Edits to a minibinder against an HTH hxlR-type domain-containing protein

The target is an HTH hxlR-type domain-containing protein from Actinomycetes.

Target sequence: MSPKSQPTVGPAGPDDVRGCSVEAALSAFGDKWSLLAVREIARGTTRFDAMLRETGASRDMLTNRLRRLEDVGVVHRVAYQDRPPRHDYLLTASGADLLPVLVALRAWGDKHVPGVAPDLLVHDCGATVDPVTACRACGEELTPQAVTFVERS

Starting binder sequence: GPPVLTDAELLEARDRYAAEANESLRDSKRRFDAGEITVGEAGEELERLIERIAANYAPENRFFAKQLARWMRQRFRELLQ

Predicted complex (target, then binder):
Amino acid sequence: MSPKSQPTVGPAGPDDVRGCSVEAALSAFGDKWSLLAVREIARGTTRFDAMLRETGASRDMLTNRLRRLEDVGVVHRVAYQDRPPRHDYLLTASGADLLPVLVALRAWGDKHVPGVAPDLLVHDCGATVDPVTACRACGEELTPQAVTFVERS
Amino acid sequence: GPPVLTDAELLEARDRYAAEANESLRDSKRRFDAGEITVGEAGEELERLIERIAANYAPENRFFAKQLARWMRQRFRELLQ
């Protein structure tokens, strides 16, 4: 999370909350319905009406969120009918990069929010997923004690 | 083996393979409706297409091959169910 010093995609500035990478990400997908839509598409629920049923979103809400997700390149429509035109939604590469983020968010919810009974998530190695975030340079886990926020000069 | 595709290449490949899949499914539907093939034979054609498409994805891109395969199977169920 650092101040924006590159091309402006939105508001910029180190003292402005809108100028950090976390804020930029939240502008793309940072609400319940956007993230639930991404989760459903990742699970194979690609049809609008099916997503409505699975997420419980209103039609207007889901329409708005899918439009935003497409505009920012997280999802892409794939035609399955020309007359009338009909589409499904699939994840782009940037959308697929949200999956580890959703897994981490789920892990936080499992640990800290009482009463949650999440579905089982299994990794290709055969284990139930218990995710960590690690530093690529050294392989060690990113704990609060191991991270320092440095102000750009 | 197949190259690891960039983000742009993945999008282009998906559009190309989705169009190919739609054409193949429409053709299977026409032949099924005409009594020329069974639903089982159409399913076998789909699985061969899925396998051929998947062969173009490196292991690092496997998510996208699986996503497309799942989408193709859903389309099949909708058309020839």
């Amino acid at each position: 999370m650092s101040p924006k010093s590159q091309p402006t995609v939105g508001p910029a500035g180190p003292d402005d909350v809108r100028g950090c990478s976390v804020e930029a990400a939240l502008s793309a997908f940072g609400d319940k319905w956007s993230l639930l839509a991404v989760r459903e598409i990742a699970r194979g629920t690609t049809r609008f009406d099916a997503m409505l049923r699975e997420t419980g979103a209103s039609r207007d809400m889901l329409t708005n969120r899918l439009r935003r997700l497409e505009d920012v390149g997280v999802v892409h429509r794939v035609a399955y009918q020309d007359r009338p035109p009909r589409h499904d939604y699939l994840l782009t590469a940037s959308g697929a990069d949200l999956l580890p983020v959703l897994v981490a968010l789920r892990a936080w919810g499992d640990k800290h929010v009482p009463g949650v009974a999440p579905d089982l998530l299994v990794h290709d190695c055969g284990a139930t997923v218990d995710p960590v975030t690690a530093c690529r340079a050294c392989g060690e886990e990113l704990t609060p004690q191991a991270v320092t926020f440095v102000e750009r000069s | 083996g197949p190259p690891v595709l960039t983000d742009a290449e993945l999008l282009e490949a998906r559009d190309r393979y989705a169009a190919e899949a739609n054409e193949s499914l429409r053709d299977s539907k026409r032949r099924f409706d005409a009594g020329e093939i069974t639903v089982g034979e159409a399913g076998e054609e789909l699985e061969r297409l899925i396998e051929r498409i998947a062969a173009n994805y490196a292991p690092e891109n496997r998510f996208f091959a699986k996503q497309l395969a799942r989408w193709m199977r859903q389309r099949f169920r909708e058309l020839l169910q």

Every structure and effect reported here is a computed prediction, not a measurement.

(1) Our calculations indicate that Phe64Met favors complex formation relative to the starting design. In binder helix 3, Phe64 lies against target Thr92, Ala93 and Ala96. Methionine keeps Thr92 and Ala93 but gives up Ala96, and binder Asp7 loses its contact with target Ala93. Lost contacts do not explain a gain, though a flexible side chain may fit here more easily than a rigid ring. This mutant becomes the incumbent, the design on which further edits are made.

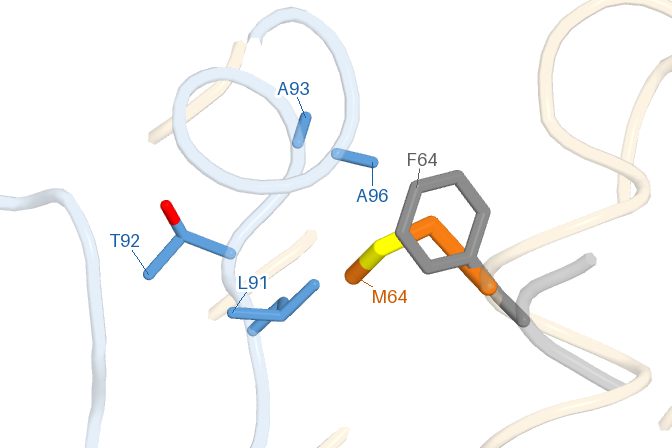
Phe64Met, with the old side chain in gray, the new one in orange, and target Leu91, Thr92, Ala93 and Ala96 in blue. In every panel, a dashed line is a polar contact in that particular model; the text counts only contacts that most of the models share.

(2) What Leu10Tyr does to predicted binding is weaken it greatly. Leu10, in binder helix 1, grazes target Ala93, whereas tyrosine grazes target Leu91, and binder Arg14 gains packing against target His76. These small changes do not account for so large a loss, but the bulkier ring may be hard to accommodate. The incumbent is kept.

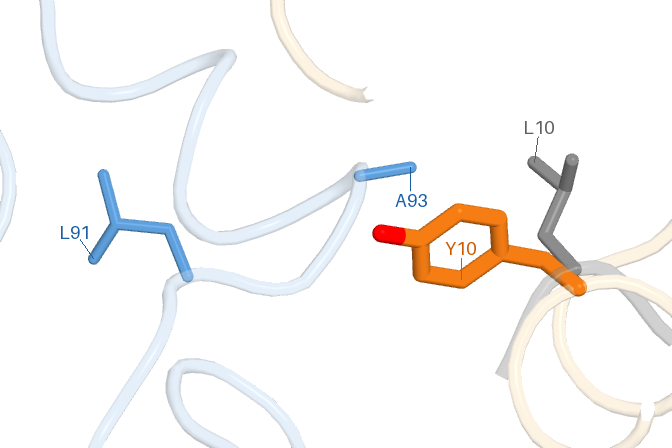
Leu10Tyr beside target Leu91 and Ala93.

(3) For Leu10Val/Arg70Gln, the model predicts impaired binding. Valine loses the light touch on target Ala93, which binder Asp7 now contacts. In helix 3, Arg70 hydrogen-bonds to the backbone of target Ala42 and Arg43 and rests on Gly44, while glutamine only brushes the last two. Both edits shorten a side chain and reduce its contact, so this mutant alone cannot assign the loss. Neither is retained.

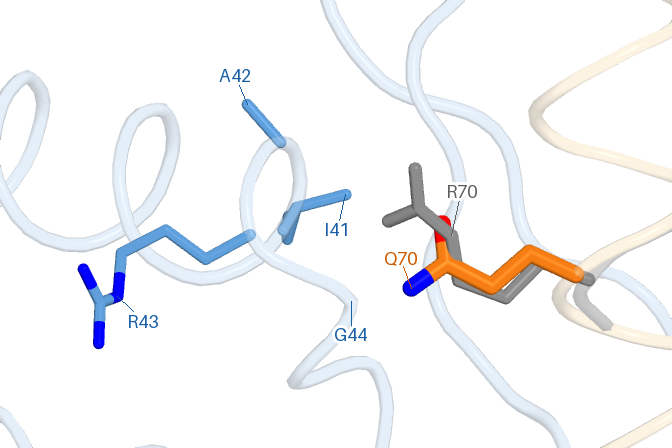
Arg70Gln with target Ile41, Ala42, Arg43 and Gly44.

(4) With Leu11Val, binding is expected to stay about level with the incumbent. Leu11 in helix 1 sits against target His76 and Thr92. The smaller valine reaches only His76, while binder Asp7 gains a hydrogen bond to the backbone of target Ser94. The lost packing may be dispensable, or the new bond may offset it. The incumbent keeps leucine.

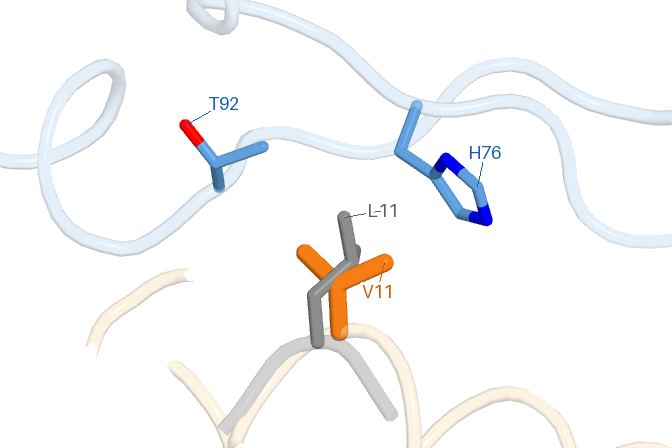
Leu11Val next to target His76 and Thr92.

(5) Our calculations indicate that Arg14Tyr/Arg75Asn is roughly neutral toward complex formation. In helix 1, tyrosine preserves the packing of Arg14 on target Leu90 and its hydrogen bond to the Leu91 backbone, and adds packing on target His76 and Leu91. In helix 3, Arg75 lies against target Tyr80 and bonds to its backbone, but sits near the like charge of target Arg47. Asparagine trades all this for a hydrogen bond to that arginine. Gains and losses may cancel, and neither edit is adopted.

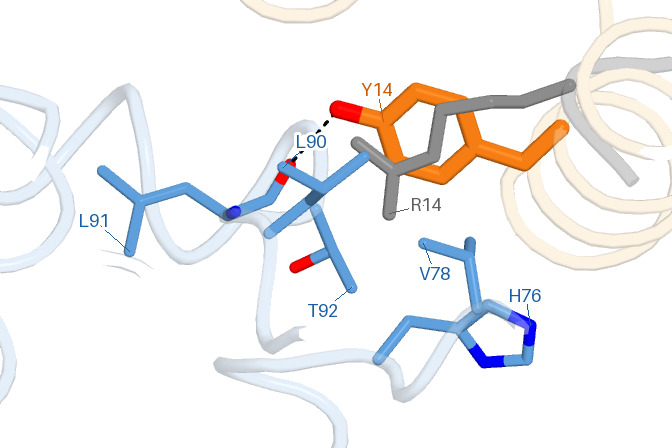
Arg14Tyr among target His76, Val78, Leu90, Leu91 and Thr92.

(6) The predicted effect of Leu11Trp/Glu78Trp is to weaken binding sharply. Trp11 contacts target His76 and Thr92 as leucine does, but Trp78 in helix 3 replaces a salt bridge to target Arg47 with a glancing contact. New interactions of binder Arg14 with target His76, and of binder Gln74 with the target Gly44 backbone, do not compensate. Loss of the charge pair is a plausible cause, although bulk at position 11 may contribute. The mutant is discarded.

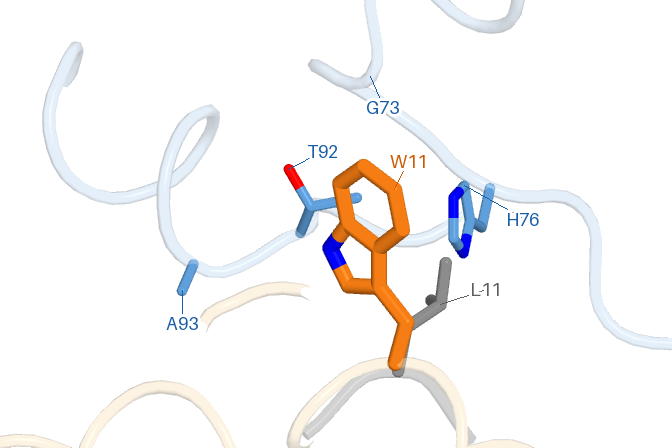
Leu11Trp with target Gly73, His76, Thr92 and Ala93.

(7) Model output for Arg75Met points to impaired binding. Methionine still lies against target Tyr80 and removes the positive charge near target Arg47, but its side chain cannot hydrogen-bond to the Tyr80 backbone. A polar interaction seems useful here, which would also fit mutant 5, where Asn75 finds a different hydrogen-bond partner. Arg75 stays.

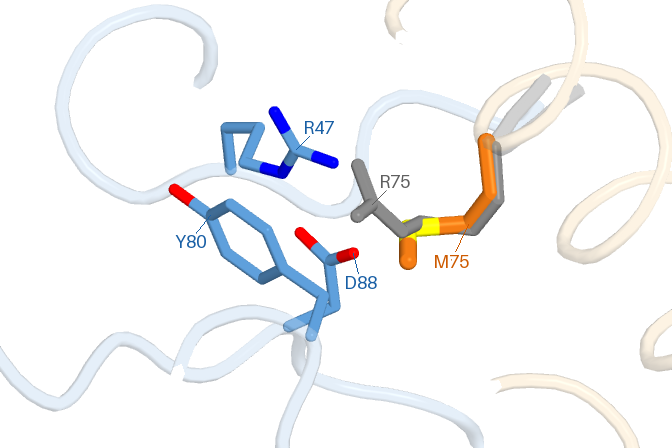
Arg75Met near target Arg47, Tyr80 and Asp88.

(8) Once Gln67Asn is introduced, binding is expected to fall far below that of the incumbent. Gln67 in helix 3 rests against target Leu90 and Leu91 and hydrogen-bonds to the Leu91 backbone. The mutant cannot be placed reliably on the target, so its contacts are unknown. Asparagine carries the same amide on a chain one methylene shorter, which suggests that reach to the backbone is critical. Glutamine is retained.

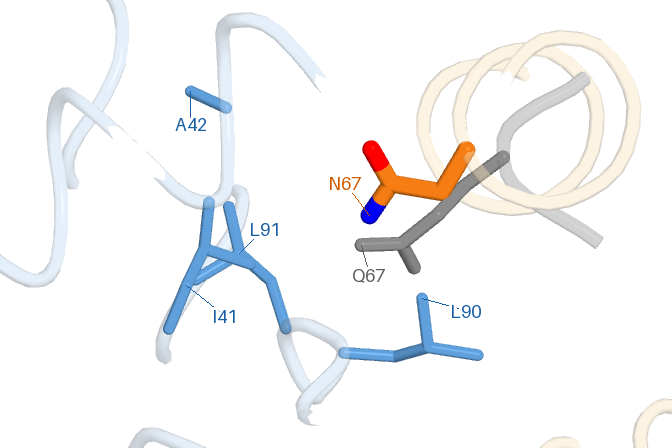
Gln67Asn with target Ile41, Ala42, Leu90 and Leu91.

(9) Our calculations indicate that Arg70Gln alone is about neutral toward complex formation. Glutamine makes no persistent contact, giving up the arginine's bonds to the target Ala42 and Arg43 backbone and its packing on Gly44. Those contacts therefore appear dispensable, and the loss in mutant 3 more likely comes from Leu10Val, alone or in combination. The incumbent is unchanged.

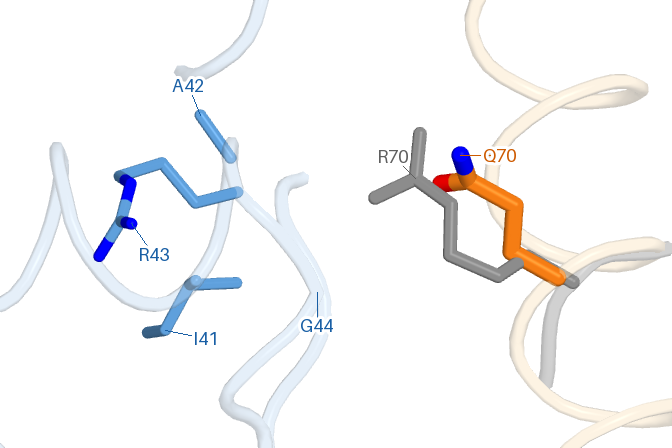
Arg70Gln beside target Ile41, Ala42, Arg43 and Gly44.

(10) What Leu11Met/Lys66Glu does to modelled binding is weaken it. Methionine preserves the contacts of Leu11 with target His76 and Thr92. Lys66 in helix 3 has a marginal contact with target Asp124, which glutamate loses. Placing a negative charge near that aspartate may be unfavorable, but the two edits are not separated. Both are dropped.

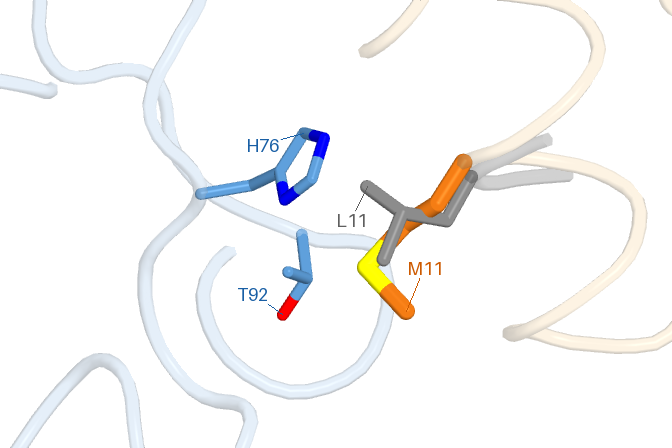
Leu11Met alongside target His76 and Thr92.

(11) For Asp15Gln/Ala18Val, the model predicts improved binding. Both positions are in helix 1. Glutamine maintains the hydrogen bond that Asp15 makes to target His76, while valine settles against target Val78, which alanine scarcely reaches. The added hydrophobic packing is a plausible explanation, although neither edit is tested alone. This mutant becomes the incumbent, carrying both edits along with Phe64Met.

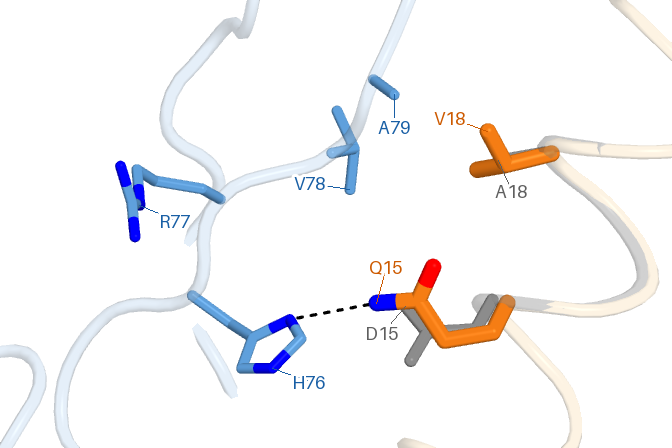
Asp15Gln/Ala18Val with target His76, Arg77, Val78 and Ala79.

(12) With Arg14Gln/Gln15Asp, binding is expected to increase relative to the incumbent. Gln14 keeps the arginine's packing on target Leu90 and its bond to the Leu91 backbone, so these contacts need no positive charge. The restored Asp15 hydrogen-bonds to target His76, as glutamine does, and also packs against it, while binder Leu11 loses contact with target Thr92. The shorter side chains may seat helix 1 better, but the credit cannot be divided. This mutant is the new incumbent and retains Val18 and Met64.

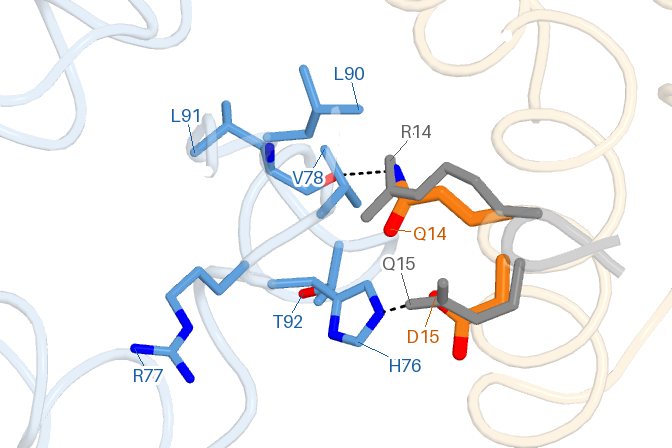
Arg14Gln/Gln15Asp with target His76, Arg77, Val78, Leu90, Leu91 and Thr92.

(13) Our calculations indicate that Asp27Glu is essentially neutral toward complex formation. Neither residue makes a lasting target contact from this helix 1 position, and the edit preserves the charge, so little change is chemically reasonable. It is not carried forward.

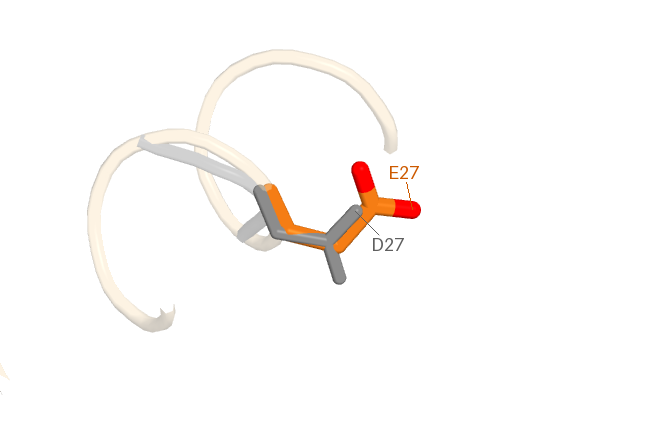
Asp27Glu, with no target residue near enough to be drawn.

(14) The predicted effect of Lys29Arg/Lys66Arg is to leave binding much as it is. Position 29 in helix 1 has no stable target contact with either side chain. In the present incumbent, Lys66 forms a salt bridge with target Asp124, and arginine reproduces it. Charge and contacts are both conserved, which probably explains the result. The incumbent keeps both lysines.

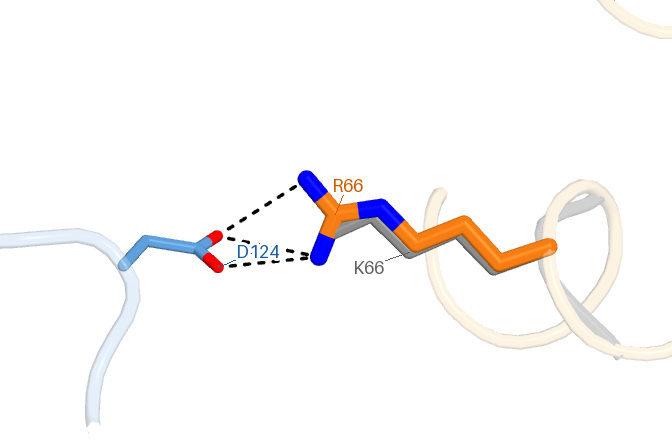
Lys66Arg beside target Asp124.

(15) Model output for Leu10Tyr/Glu60Asp shows impaired binding. Leu10 now packs against target Ala93, and tyrosine does so too. Position 60, in a binder loop, makes no regular target contact before or after the edit. The contacts do not explain the loss, though mutant 2 casts suspicion on the tyrosine. Neither edit is kept.

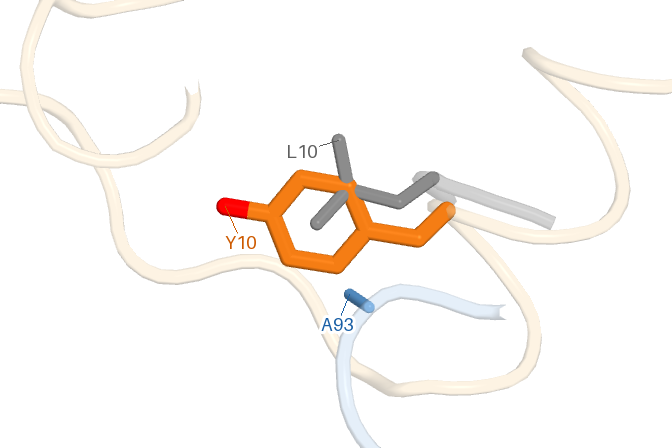
Leu10Tyr next to target Ala93.

(16) Once Leu10Tyr/Lys66Arg is introduced, binding is expected to decrease relative to the incumbent. Here tyrosine loses the leucine's contact with target Ala93, while Arg66 preserves the salt bridge to target Asp124. Because Lys66Arg is tolerated in mutant 14, Leu10Tyr is the likelier cause. The incumbent stands.

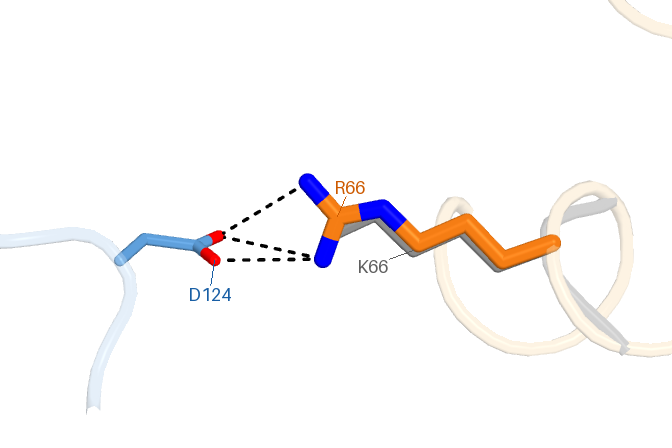
Lys66Arg with target Asp124.

(17) Our calculations indicate that Lys66Arg alone is about neutral toward complex formation. Lysine and arginine each pair with target Asp124, so either positive side chain appears to serve. This strengthens the case that tyrosine causes the loss in mutant 16. Lys66 remains.

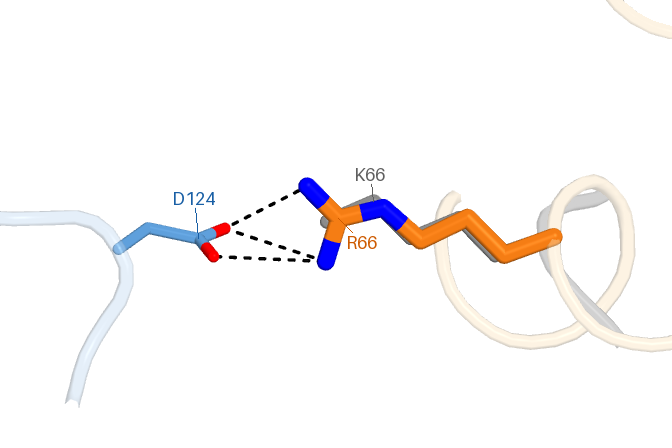
Lys66Arg near target Asp124.

(18) What Leu10Tyr/Asn56Glu does to computed binding is weaken it. Tyrosine lies against target Ala93 as leucine does, and position 56 in helix 2 has no persistent target contact with either residue. The contacts again offer no explanation, but every mutant carrying Tyr10 loses ground, suggesting that the ring suits this site poorly. The edits are not adopted.

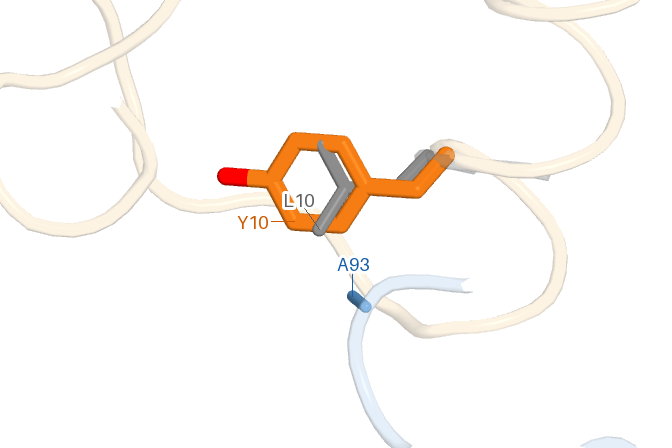
Leu10Tyr alongside target Ala93.

The best design overall is mutant 12, which differs from the start by Arg14Gln/Ala18Val/Phe64Met. It is predicted to bind far better than the starting design, and its interface is modelled with confidence.

Final binder sequence: GPPVLTDAELLEAQDRYVAEANESLRDSKRRFDAGEITVGEAGEELERLIERIAANYAPENRFMAKQLARWMRQRFRELLQ

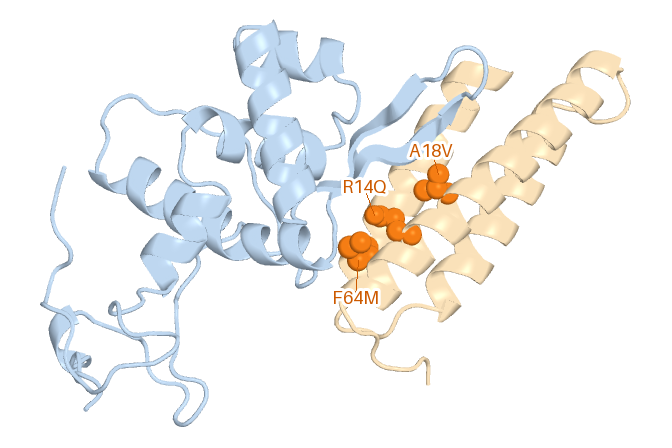
The final complex, with the target in pale blue, the binder in pale orange and the side chains changed by Arg14Gln/Ala18Val/Phe64Met as orange spheres.

The predictions favor a binder whose helices 1 and 3 cover the target strands bearing His76 to Tyr80 and Asp88 to Leu91, together with the helix that follows. Binder Gln14 and Gln67 both lie against target Leu90 and hydrogen-bond to the Leu91 backbone. Position 67 appears to need the full length of glutamine, whereas arginine and tyrosine can also make the bond from position 14.

Around these bonds, the favored design uses moderately sized hydrophobic side chains: Leu10 on target Ala93, Leu11 on target His76, Val18 on target Val78, and Met64, in preference to phenylalanine, on target Thr92 and Ala93. Binder Phe63 covers target Ala42, Leu91, Ala96 and Leu99, and binder Trp71 covers target Val78, Tyr80, Asp88 and Leu90, although no edit tests either aromatic residue.

The favored polar contacts are hydrogen bonds from binder Asp15 to target His76, and from binder Asn22 (untested) and Arg75 to the target backbone at Ala79 and Tyr80. Charges are paired, with binder Glu78 facing target Arg47, and binder Arg62 (untested) and a lysine or arginine at 66 facing target Asp124. Binder Arg70 tolerates replacement by glutamine, and conservative edits at 27 and 29 offer no evident gain. The predictions disfavor tyrosine at 10, asparagine at 67 and methionine at 75. On the less certain evidence of paired edits, they also disfavor valine at 10, a negative charge at 66 and tryptophan in place of the salt bridge at 78.